The target is a GatB/YqeY domain-containing protein from Gemmatimonadota: MRSQARSGSASSMPLSGKTAAGHGRHVPPDPSLADTLQAALATSRKAQEKDRTLLLGTLLAEVKNRRIELRRDLTEDEVIDVFRKAIKIRDDAAGQYEQGRRPELAEKERAEIKIIESFLPPPPAPEEIRAVVRQVVASGATDLGRVMGQVMPQFKGRVDGRVINRIVREELEAR

The starting binder is a nanobody, numbered sequentially along its chain: QVQLQESGGGLVQPGGSLRLSCAASGTYFFIYQGGWYRQAPGKERELVASIIGRIAQIYAESVEGRFTISRDNVKNTLYLQMNSLKPEDTAMYYCRDAETKSWGQGTQVTVSS

Predicted complex (target, then binder):
């Protein structure tokens, strides 16, 4: 168990795995996303935020389950993927609740999505997307489908595909 | 290249407040995980507070309840609000961007009666 700053009031904060290499002994490592999730969970327990505590506990359990499956610690990207999967599941459920005329349950799913999103990177700026599109077009992809197929994976669901599609169309038409 | 510039340090009496700022610059740069660290003379640099994603935060036990980290995504600026300052908070405070592994030059905070 790691030493960490106490939450609620504060979290006890362990030094990350960088100290295990012996080269970060004089500078503490950056906290991991998993450390941050664990601290947020402790804070929500102290604040008696029942729904938030349940959600954050579920996420931490999923991270731990993934570690067991892989038999190694997760990378930061792999933890982010757990969070993105949790969002996808809830987005699908919200859609089903709306089809079933249960908007109050859809709203609950969306509230949980917002909490999970608070741990994730912001969506990329349009200029970042355009730069990637220009690189792909410069490499020889000249039709919408090929460009989309090469651009979409680079953003890993950080941005709606319709936004990327619009930018790709704009860049192809500007030629 | 990202450049980090701290400001807002100074001399303050015990019980006082200061707000540190860290401006980040660079084309398309955005601080995803930012932190404030501090180093007192003769001591190792230690984490004070970290923010990841949009609002998730971790604090050192010694500053919990007194310090608040925040970020303004429009200005690409990281803040540390320091309230109820104590002499043991005296240190050089450094801004950290974890993704680029960048440090600012530091800003001095001195809490003295």
């Amino acid at each position: 168990m790691r030493s960490q700053a106490r939450s609620g009031s504060a979290s006890s904060m362990p030094l990350s795995g960088k100290t295990a290499a012996g080269h970060g002994r004089h500078v503490p490592p950056d906290p991991s996303l998993a450390d941050t999730l664990q601290a947020a969970l402790a804070t929500s327990r102290k604040a008696q935020e029942k729904d938030r505590t349940l959600l954050l506990g579920t996420l931490l359990a999923e991270v731990k389950n993934r570690r067991i499956e892989l038999r190694r610690d997760l990378t930061e990207d792999e933890v982010i993927d757990v969070f993105r999967k949790a969002i996808k599941i809830r987005d699908d459920a919200a859609g089903q609740y709306e089809q079933g005329r249960r908007p109050e349950l859809a709203e609950k799913e969306r509230a949980e999505i917002k909490i999970i999103e608070s741990f994730l990177p912001p969506p990329p700026a349009p200029e970042e997307i355009r730069a990637v599109v220009r690189q792909v077009v410069a490499s020889g992809a000249t039709d919408l489908g090929r460009v989309m197929g090469q651009v979409m994976p680079q953003f890993k669901g950080r941005v709606d595909g319709r936004v990327i599609n619009r930018i790709v169309r704009e860049e192809l038409e500007a030629r | 290249q990202v450049q980090l510039q701290e400001s807002g340090g100074g001399l303050v009496q015990p019980g006082g407040s200061l707000r540190l700022s860290c401006a980040a610059s660079g084309t398309y740069f955005f601080i995803y995980q930012g932190g404030w660290y501090r180093q007192a003379p003769g001591k190792e640099r230690e984490l004070v507070a970290s923010i990841i994603g949009r609002i998730a935060q971790i604090y050192a036990e010694s500053v919990e309840g007194r310090f608040t980290i925040s970020r303004d995504n429009v200005k690409n600026t990281l803040y540390l609000q320091m309230n109820s300052l104590k002499p043991e908070d005296t240190a050089m405070y450094y801004c950290r961007d974890a993704e680029t592994k960048s440090w600012g030059q530091g800003t001095q905070v001195t809490v003295s009666s």

The site comprises a target loop from Val27 to Pro31, the helix that follows it, and a second stretch from Glu117 to Pro122. All structures and binding outcomes here come from computation rather than measurement. Each design is compared with its parent, the best design up to that point.

## Design 1: Q33R

Binder Gln33, in CDR1, hydrogen-bonds to the backbone of target Pro31. With Q33R, engagement with the target likely remains steady. Arginine keeps the bond, and a shifted pose brings binder Tyr28 against target Glu128 and binder Tyr32 against target Pro122. One hydrogen-bond donor apparently substitutes for another, and the parent stays.

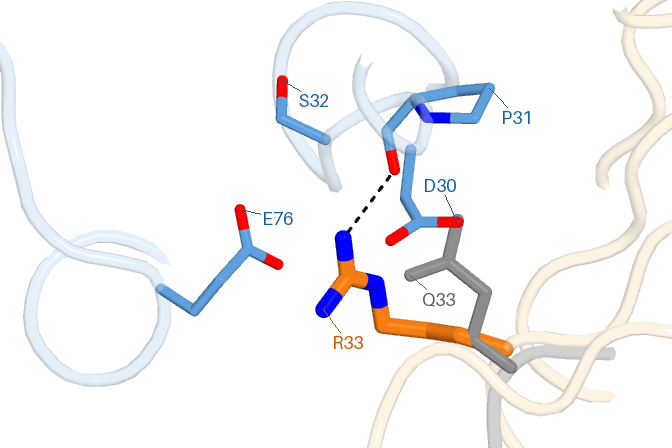
Q33R near target Asp30, Pro31, Ser32 and Glu76, with the old side chain gray, the new one orange and target residues blue. In every panel, a dashed line is a polar contact in that particular model; the text goes by what most predictions agree on, which may be fewer bonds.

## Design 2: Q33H

Histidine now replaces the glutamine that bonds to target Pro31. Edited by Q33H, the binder is predicted to bind just as strongly. The pose shifts, binder Tyr28 again reaches target Glu128, and His33 preserves the backbone bond. Shape seems to matter little here provided a donor remains. The parent is unchanged.

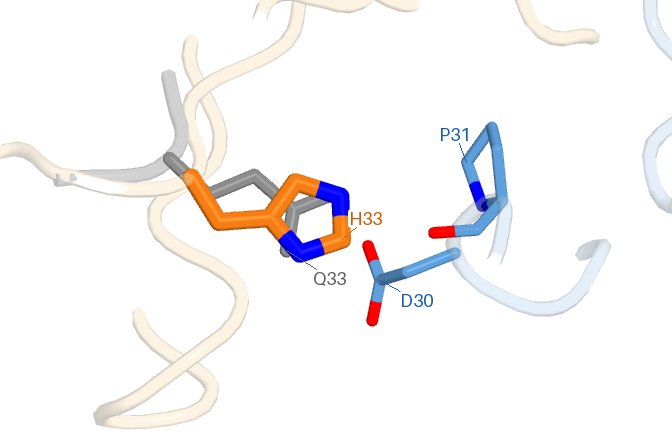
Q33H beside target Asp30 and Pro31.

## Design 3: Y32F

Binder Tyr32, in CDR1, packs against target Leu120 and Pro121 and hydrogen-bonds to the backbone of Phe119. The complex bearing Y32F is likely looser than the parent's, and the replacement is dropped. No reliable pose emerges. Phenylalanine lacks only the hydroxyl, which suggests that this group helps seat the ring.

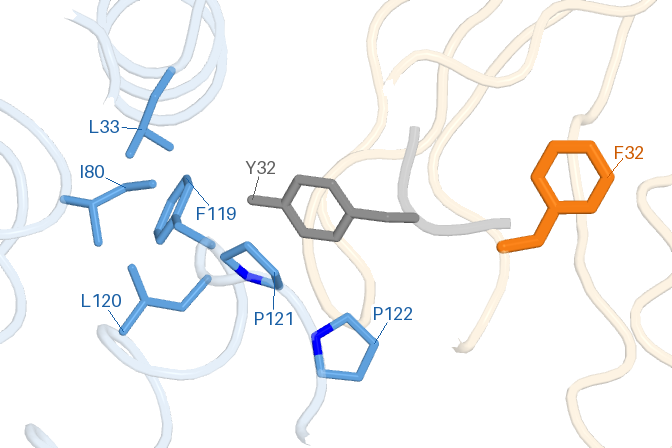
Y32F among target Leu33, Ile80 and Phe119 to Pro122.

## Design 4: R96S and A98R

Both replacements lie in CDR3, where binder Arg96 forms a salt bridge with target Asp30 and binder Ala98 packs against it. The double variant is expected to lose affinity and is discarded. Its placement on the target is uncertain. Moving the positive charge may break the salt bridge, crowd the aspartate, or both.

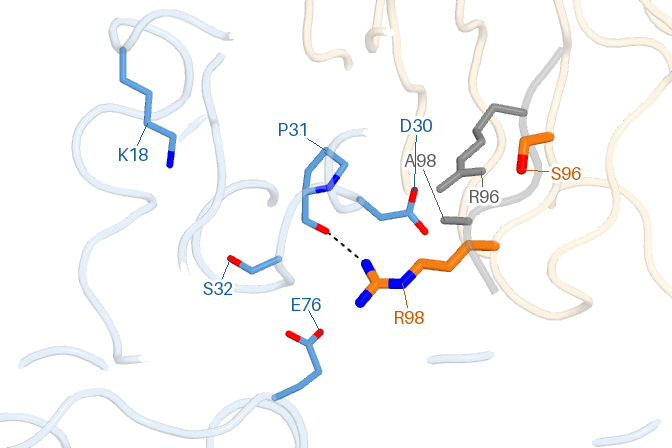
R96S and A98R near target Lys18, Asp30, Pro31, Ser32 and Glu76.

## Design 5: Y32L

Leucine replaces the binder tyrosine lying along target Phe119 to Pro121. In a word, the prediction for Y32L is worse. The variant finds no dependable pose, so tyrosine stays. Like phenylalanine, leucine offers no side-chain hydrogen bond, and hydrophobic bulk alone appears insufficient.

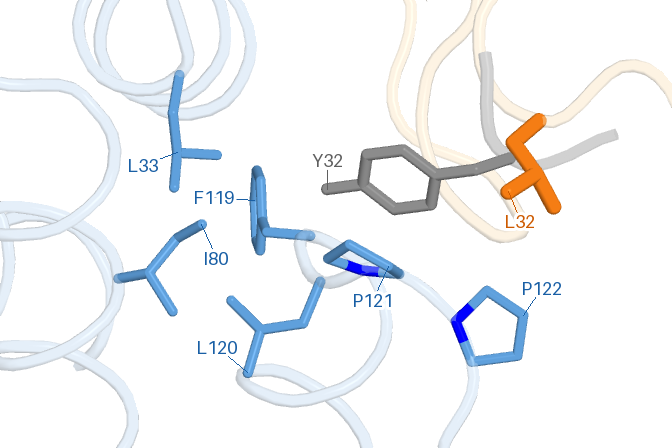
Y32L with target Leu33, Ile80 and Phe119 to Pro122.

## Design 6: A98N

The methyl group of binder Ala98 rests against target Asp30. With A98N, engagement likely fades, and alanine is retained. The model cannot place this variant with confidence. Although an amide could bond to aspartate, asparagine may be too large for the space.

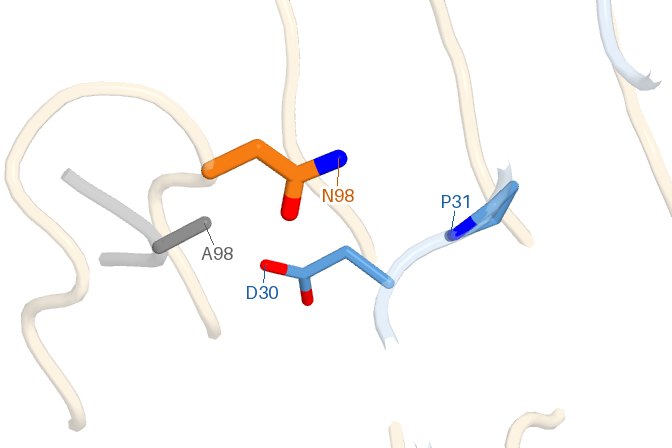
A98N beside target Asp30 and Pro31.

## Design 7: Y59F

Binder Tyr59, in CDR2, shares a backbone hydrogen bond with target Ser11. Edited by Y59F, the binder is predicted to hold the target about as strongly as before. Phe59 makes no consistent contact, while binder Ala56 gains a backbone bond to target Ser118. The tyrosine hydroxyl seems dispensable, but removing it brings no advantage and the parent stands.

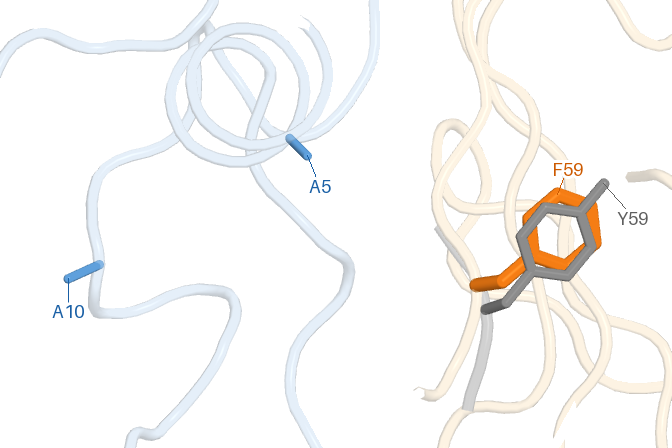
Y59F near target Ala5 and Ala10.

## Design 8: Q33L

Leucine replaces binder Gln33, the partner of the target Pro31 backbone. The Q33L complex is likely looser, and the replacement is set aside. No trustworthy pose results. Glutamine, arginine and histidine can all donate a side-chain hydrogen bond, whereas leucine cannot, which plausibly explains the loss.

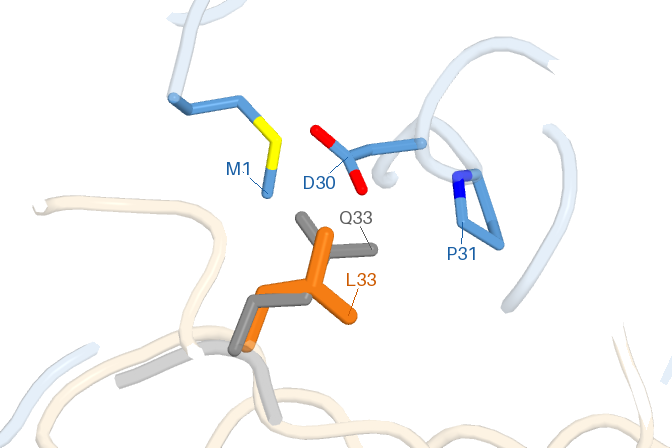
Q33L near target Met1, Asp30 and Pro31.

## Design 9: A98S

This replacement adds a hydroxyl to binder Ala98, which packs against target Asp30. The A98S variant is expected to keep the parent's affinity. Serine preserves the packing and adds a hydrogen bond to the aspartate. It is evidently small enough to fit, but the bond may only repay the cost of shedding water. Alanine remains.

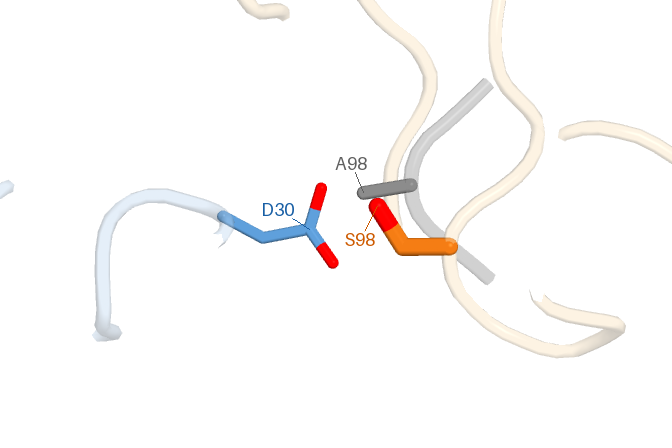
A98S beside target Asp30.

## Design 10: R96N

Here asparagine replaces binder Arg96, the salt-bridge partner of target Asp30. The computed verdict on R96N is worse, so arginine stays. The binding pose is unresolved. Asparagine is shorter and uncharged, and its result suggests that losing the salt bridge is costly even with position 98 untouched.

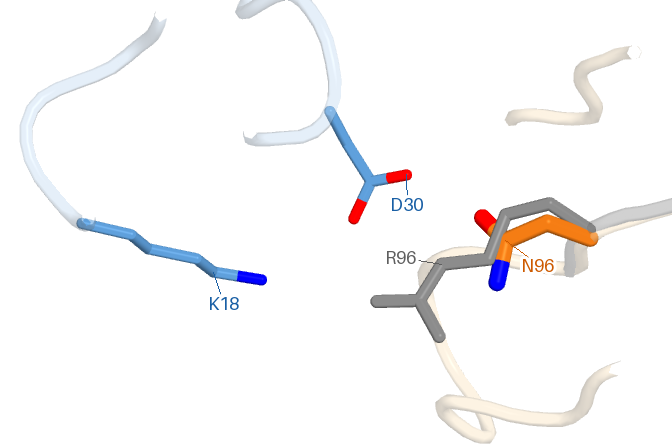
R96N laid onto the parent's pose, with target Lys18 and Asp30.

## Design 11: I55G

Binder Ile55, in CDR2, packs against target Ser118 and shares a backbone hydrogen bond with it. With I55G, engagement likely intensifies, and this design becomes the parent.

In the shifted pose, Gly55 only grazes target Ser7 and Ser118, but its neighbors gain contacts. Binder Arg54 bonds to the backbone of target Pro121, and binder Ala56 makes a backbone bond to target Ser118. The latter also appeared with Y59F, so it is unlikely to explain the gain alone. Glycine's small size and flexibility probably let the whole turn settle against the target.

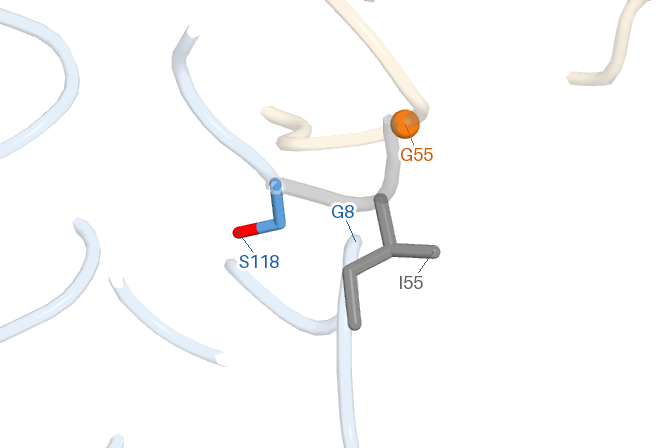
I55G near target Gly8 and Ser118.

## Design 12: I58L

In the new parent, Ile58 of CDR2 packs against target Met13, Pro31, Thr36 and Ala39. Edited by I58L, the binder is predicted to bind more strongly, and the replacement is carried forward alongside I55G. As the pose adjusts, Leu58 trades target Met13 for Asp35 and keeps the other partners. Leucine branches farther from the backbone than isoleucine and may fit this helix face better.

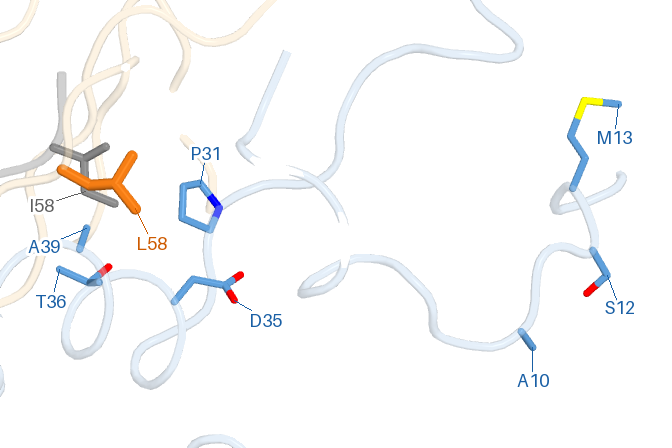
I58L with target Met13, Pro31, Asp35, Thr36 and Ala39.

## Design 13: L58E

Glutamate replaces binder Leu58, which covers target Pro31, Asp35, Thr36 and Ala39. The L58E complex is likely far looser, so leucine stays. The pose moves, and Glu58 retains only target Pro31 and Ala39. A carboxylate probably suffers twice here, being buried against nonpolar groups and placed near the like charge of target Asp35.

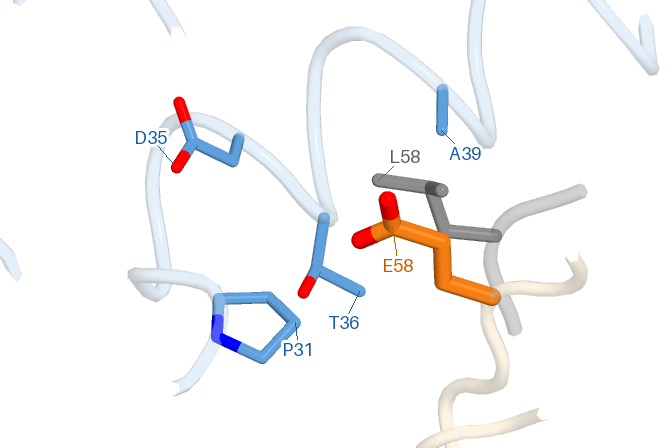
L58E against target Pro31, Asp35, Thr36 and Ala39.

## Design 14: I31V

Binder Ile31, in CDR1, has no persistent contact with the target. The I31V variant is expected to match the parent's affinity and is not adopted. With a shift in pose, Val31 packs against target Pro122 and binder Tyr32 bonds to target Glu76. These additions seem to contribute little overall.

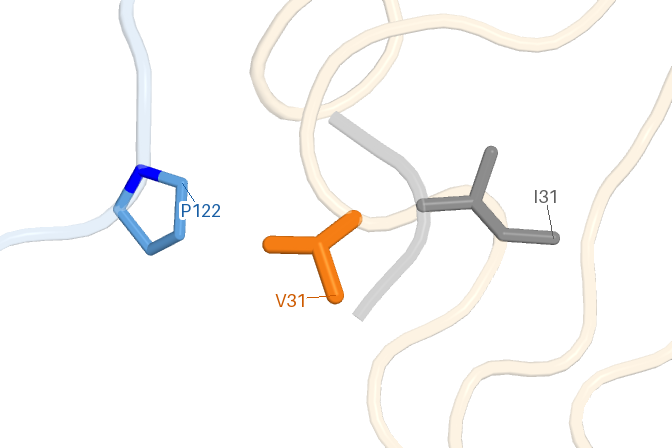
I31V beside target Pro122.

## Design 15: F30L and G55K

Binder Phe30, in CDR1, lightly brushes target Pro122, while binder Gly55 now shares a backbone bond with target Ser118. The prediction for F30L with G55K is much worse, and both are discarded. No credible pose is found. A side chain at 55 may undo the fit that glycine allowed, but the effect of F30L cannot be separated out.

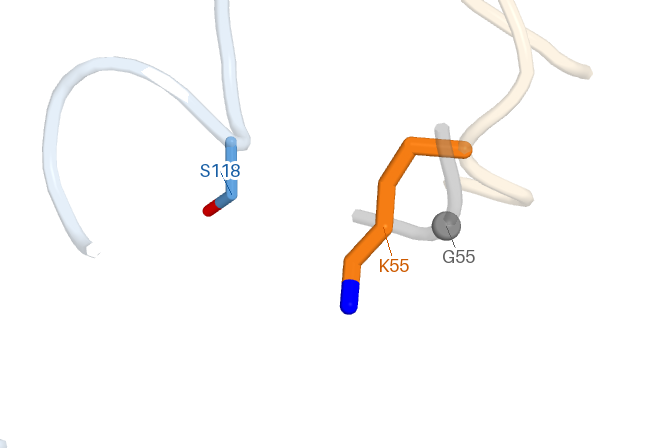
G55K beside target Ser118.

## Design 16: A98S

Serine again replaces binder Ala98 against target Asp30, now in the parent carrying I55G and I58L. With A98S, engagement likely holds steady. The pose shifts, and serine again both packs against and bonds to the aspartate. The repeat supports the view that either small residue suits this position. The parent keeps alanine.

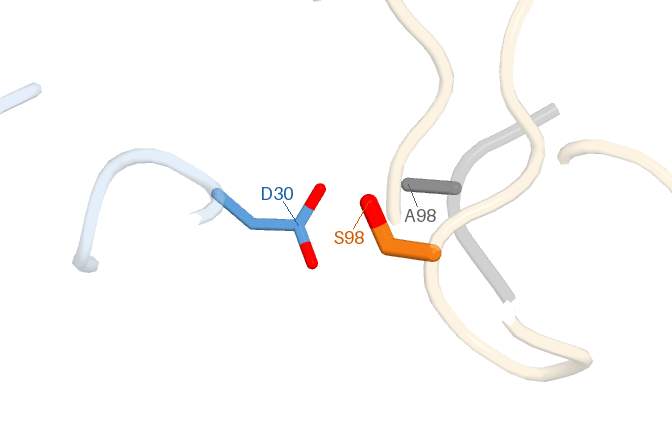
A98S next to target Asp30.

## Design 17: I52F

Binder Ile52, in CDR2, packs against target Leu33 and Thr36. Edited by I52F, the binder is predicted to bind less strongly, so isoleucine is kept. Phe52 holds target Thr36 but exchanges Leu33 for Pro31 and Ser32, and in the altered pose binder Tyr32 bonds to target Glu76. The ring is probably too bulky to nestle against target Leu33.

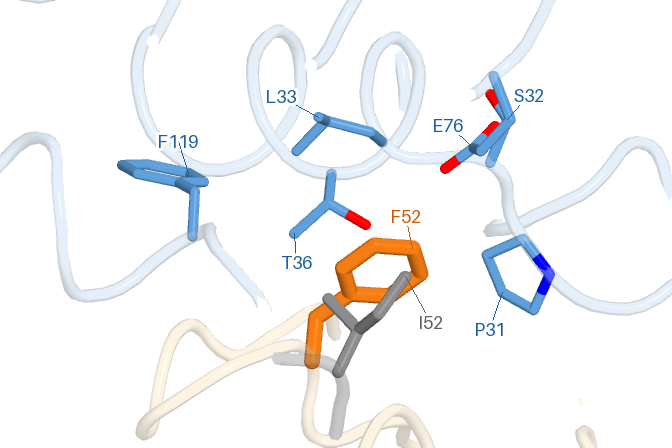
I52F among target Pro31, Ser32, Leu33, Thr36, Glu76 and Phe119.

## Design 18: I31P and Q57T

Binder Ile31 makes no lasting target contact, and Gln57, in CDR2, only skims target Thr36. The complex bearing I31P and Q57T is likely tighter than the parent's, and both are carried forward. The pose shifts, yet binder Pro31 still has no steady partner and Thr57 remains marginal, so the contacts do not explain the gain. Proline could stiffen CDR1 and threonine could favor an extended strand, but neither can be credited alone.

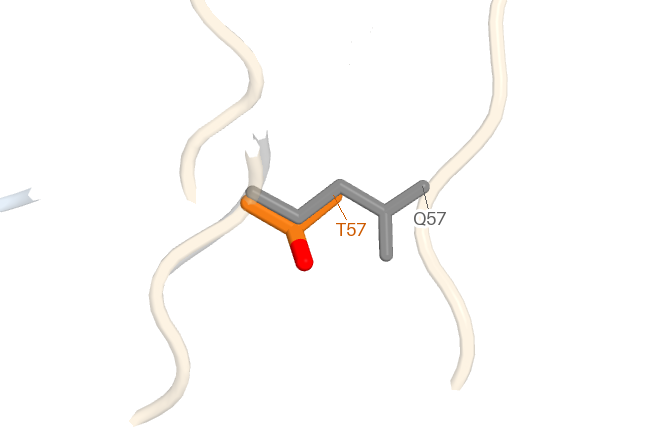
Q57T, with no target residue close enough to be drawn.

## The resulting binder

The best design overall carries I31P, I55G, Q57T and I58L: QVQLQESGGGLVQPGGSLRLSCAASGTYFFPYQGGWYRQAPGKERELVASIIGRGATLYAESVEGRFTISRDNVKNTLYLQMNSLKPEDTAMYYCRDAETKSWGQGTQVTVSS

It is predicted to bind far better than the starting nanobody, with moderate confidence in the modelled interface.

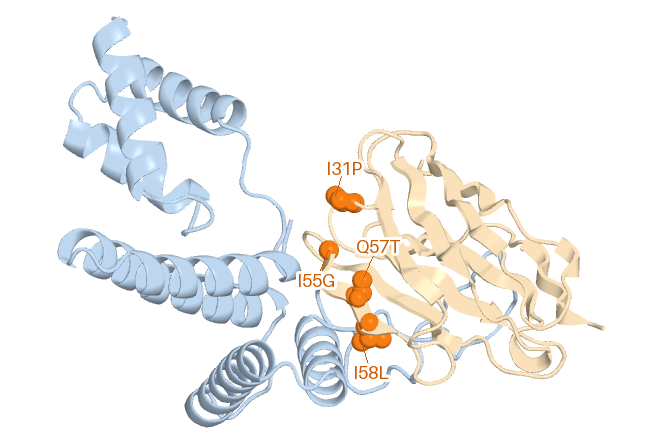
The final complex, with the target pale blue, the binder pale orange and the side chains that differ from the start as orange spheres.

## What the target wants

Around target Asp30 and Pro31, the predictions favor a binder with arginine at 96 for the salt bridge, alanine or serine at 98, and a hydrogen-bond donor at 33. Binder framework residues Tyr37, Leu47 and Trp103, with CDR2 Ser50, also meet this loop, although none was varied.

On the adjoining helix, the predictions favor aliphatic side chains of moderate size: binder Ile52 against target Leu33 and Thr36, and binder Leu58 across target Pro31, Asp35, Thr36 and Ala39. Farther along, binder Glu64, also untested, bonds to target Thr43 and pairs with Lys46.

Along target Glu117 to Pro122, they favor glycine at binder position 55, in a turn where Arg54, Gly55 and Ala56 all make backbone bonds to target Ser118. Binder Arg54 also forms a salt bridge with target Glu117. Tyrosine is preferred at binder position 32, though in the final model it only packs against target Pro121. Binder Pro31 and Thr57 are favored as a pair.

The predictions argue against glutamate at 58, an aromatic ring at 52, leucine at 33, phenylalanine or leucine at 32, loss of the charge at 96, and larger residues at 55 or 98.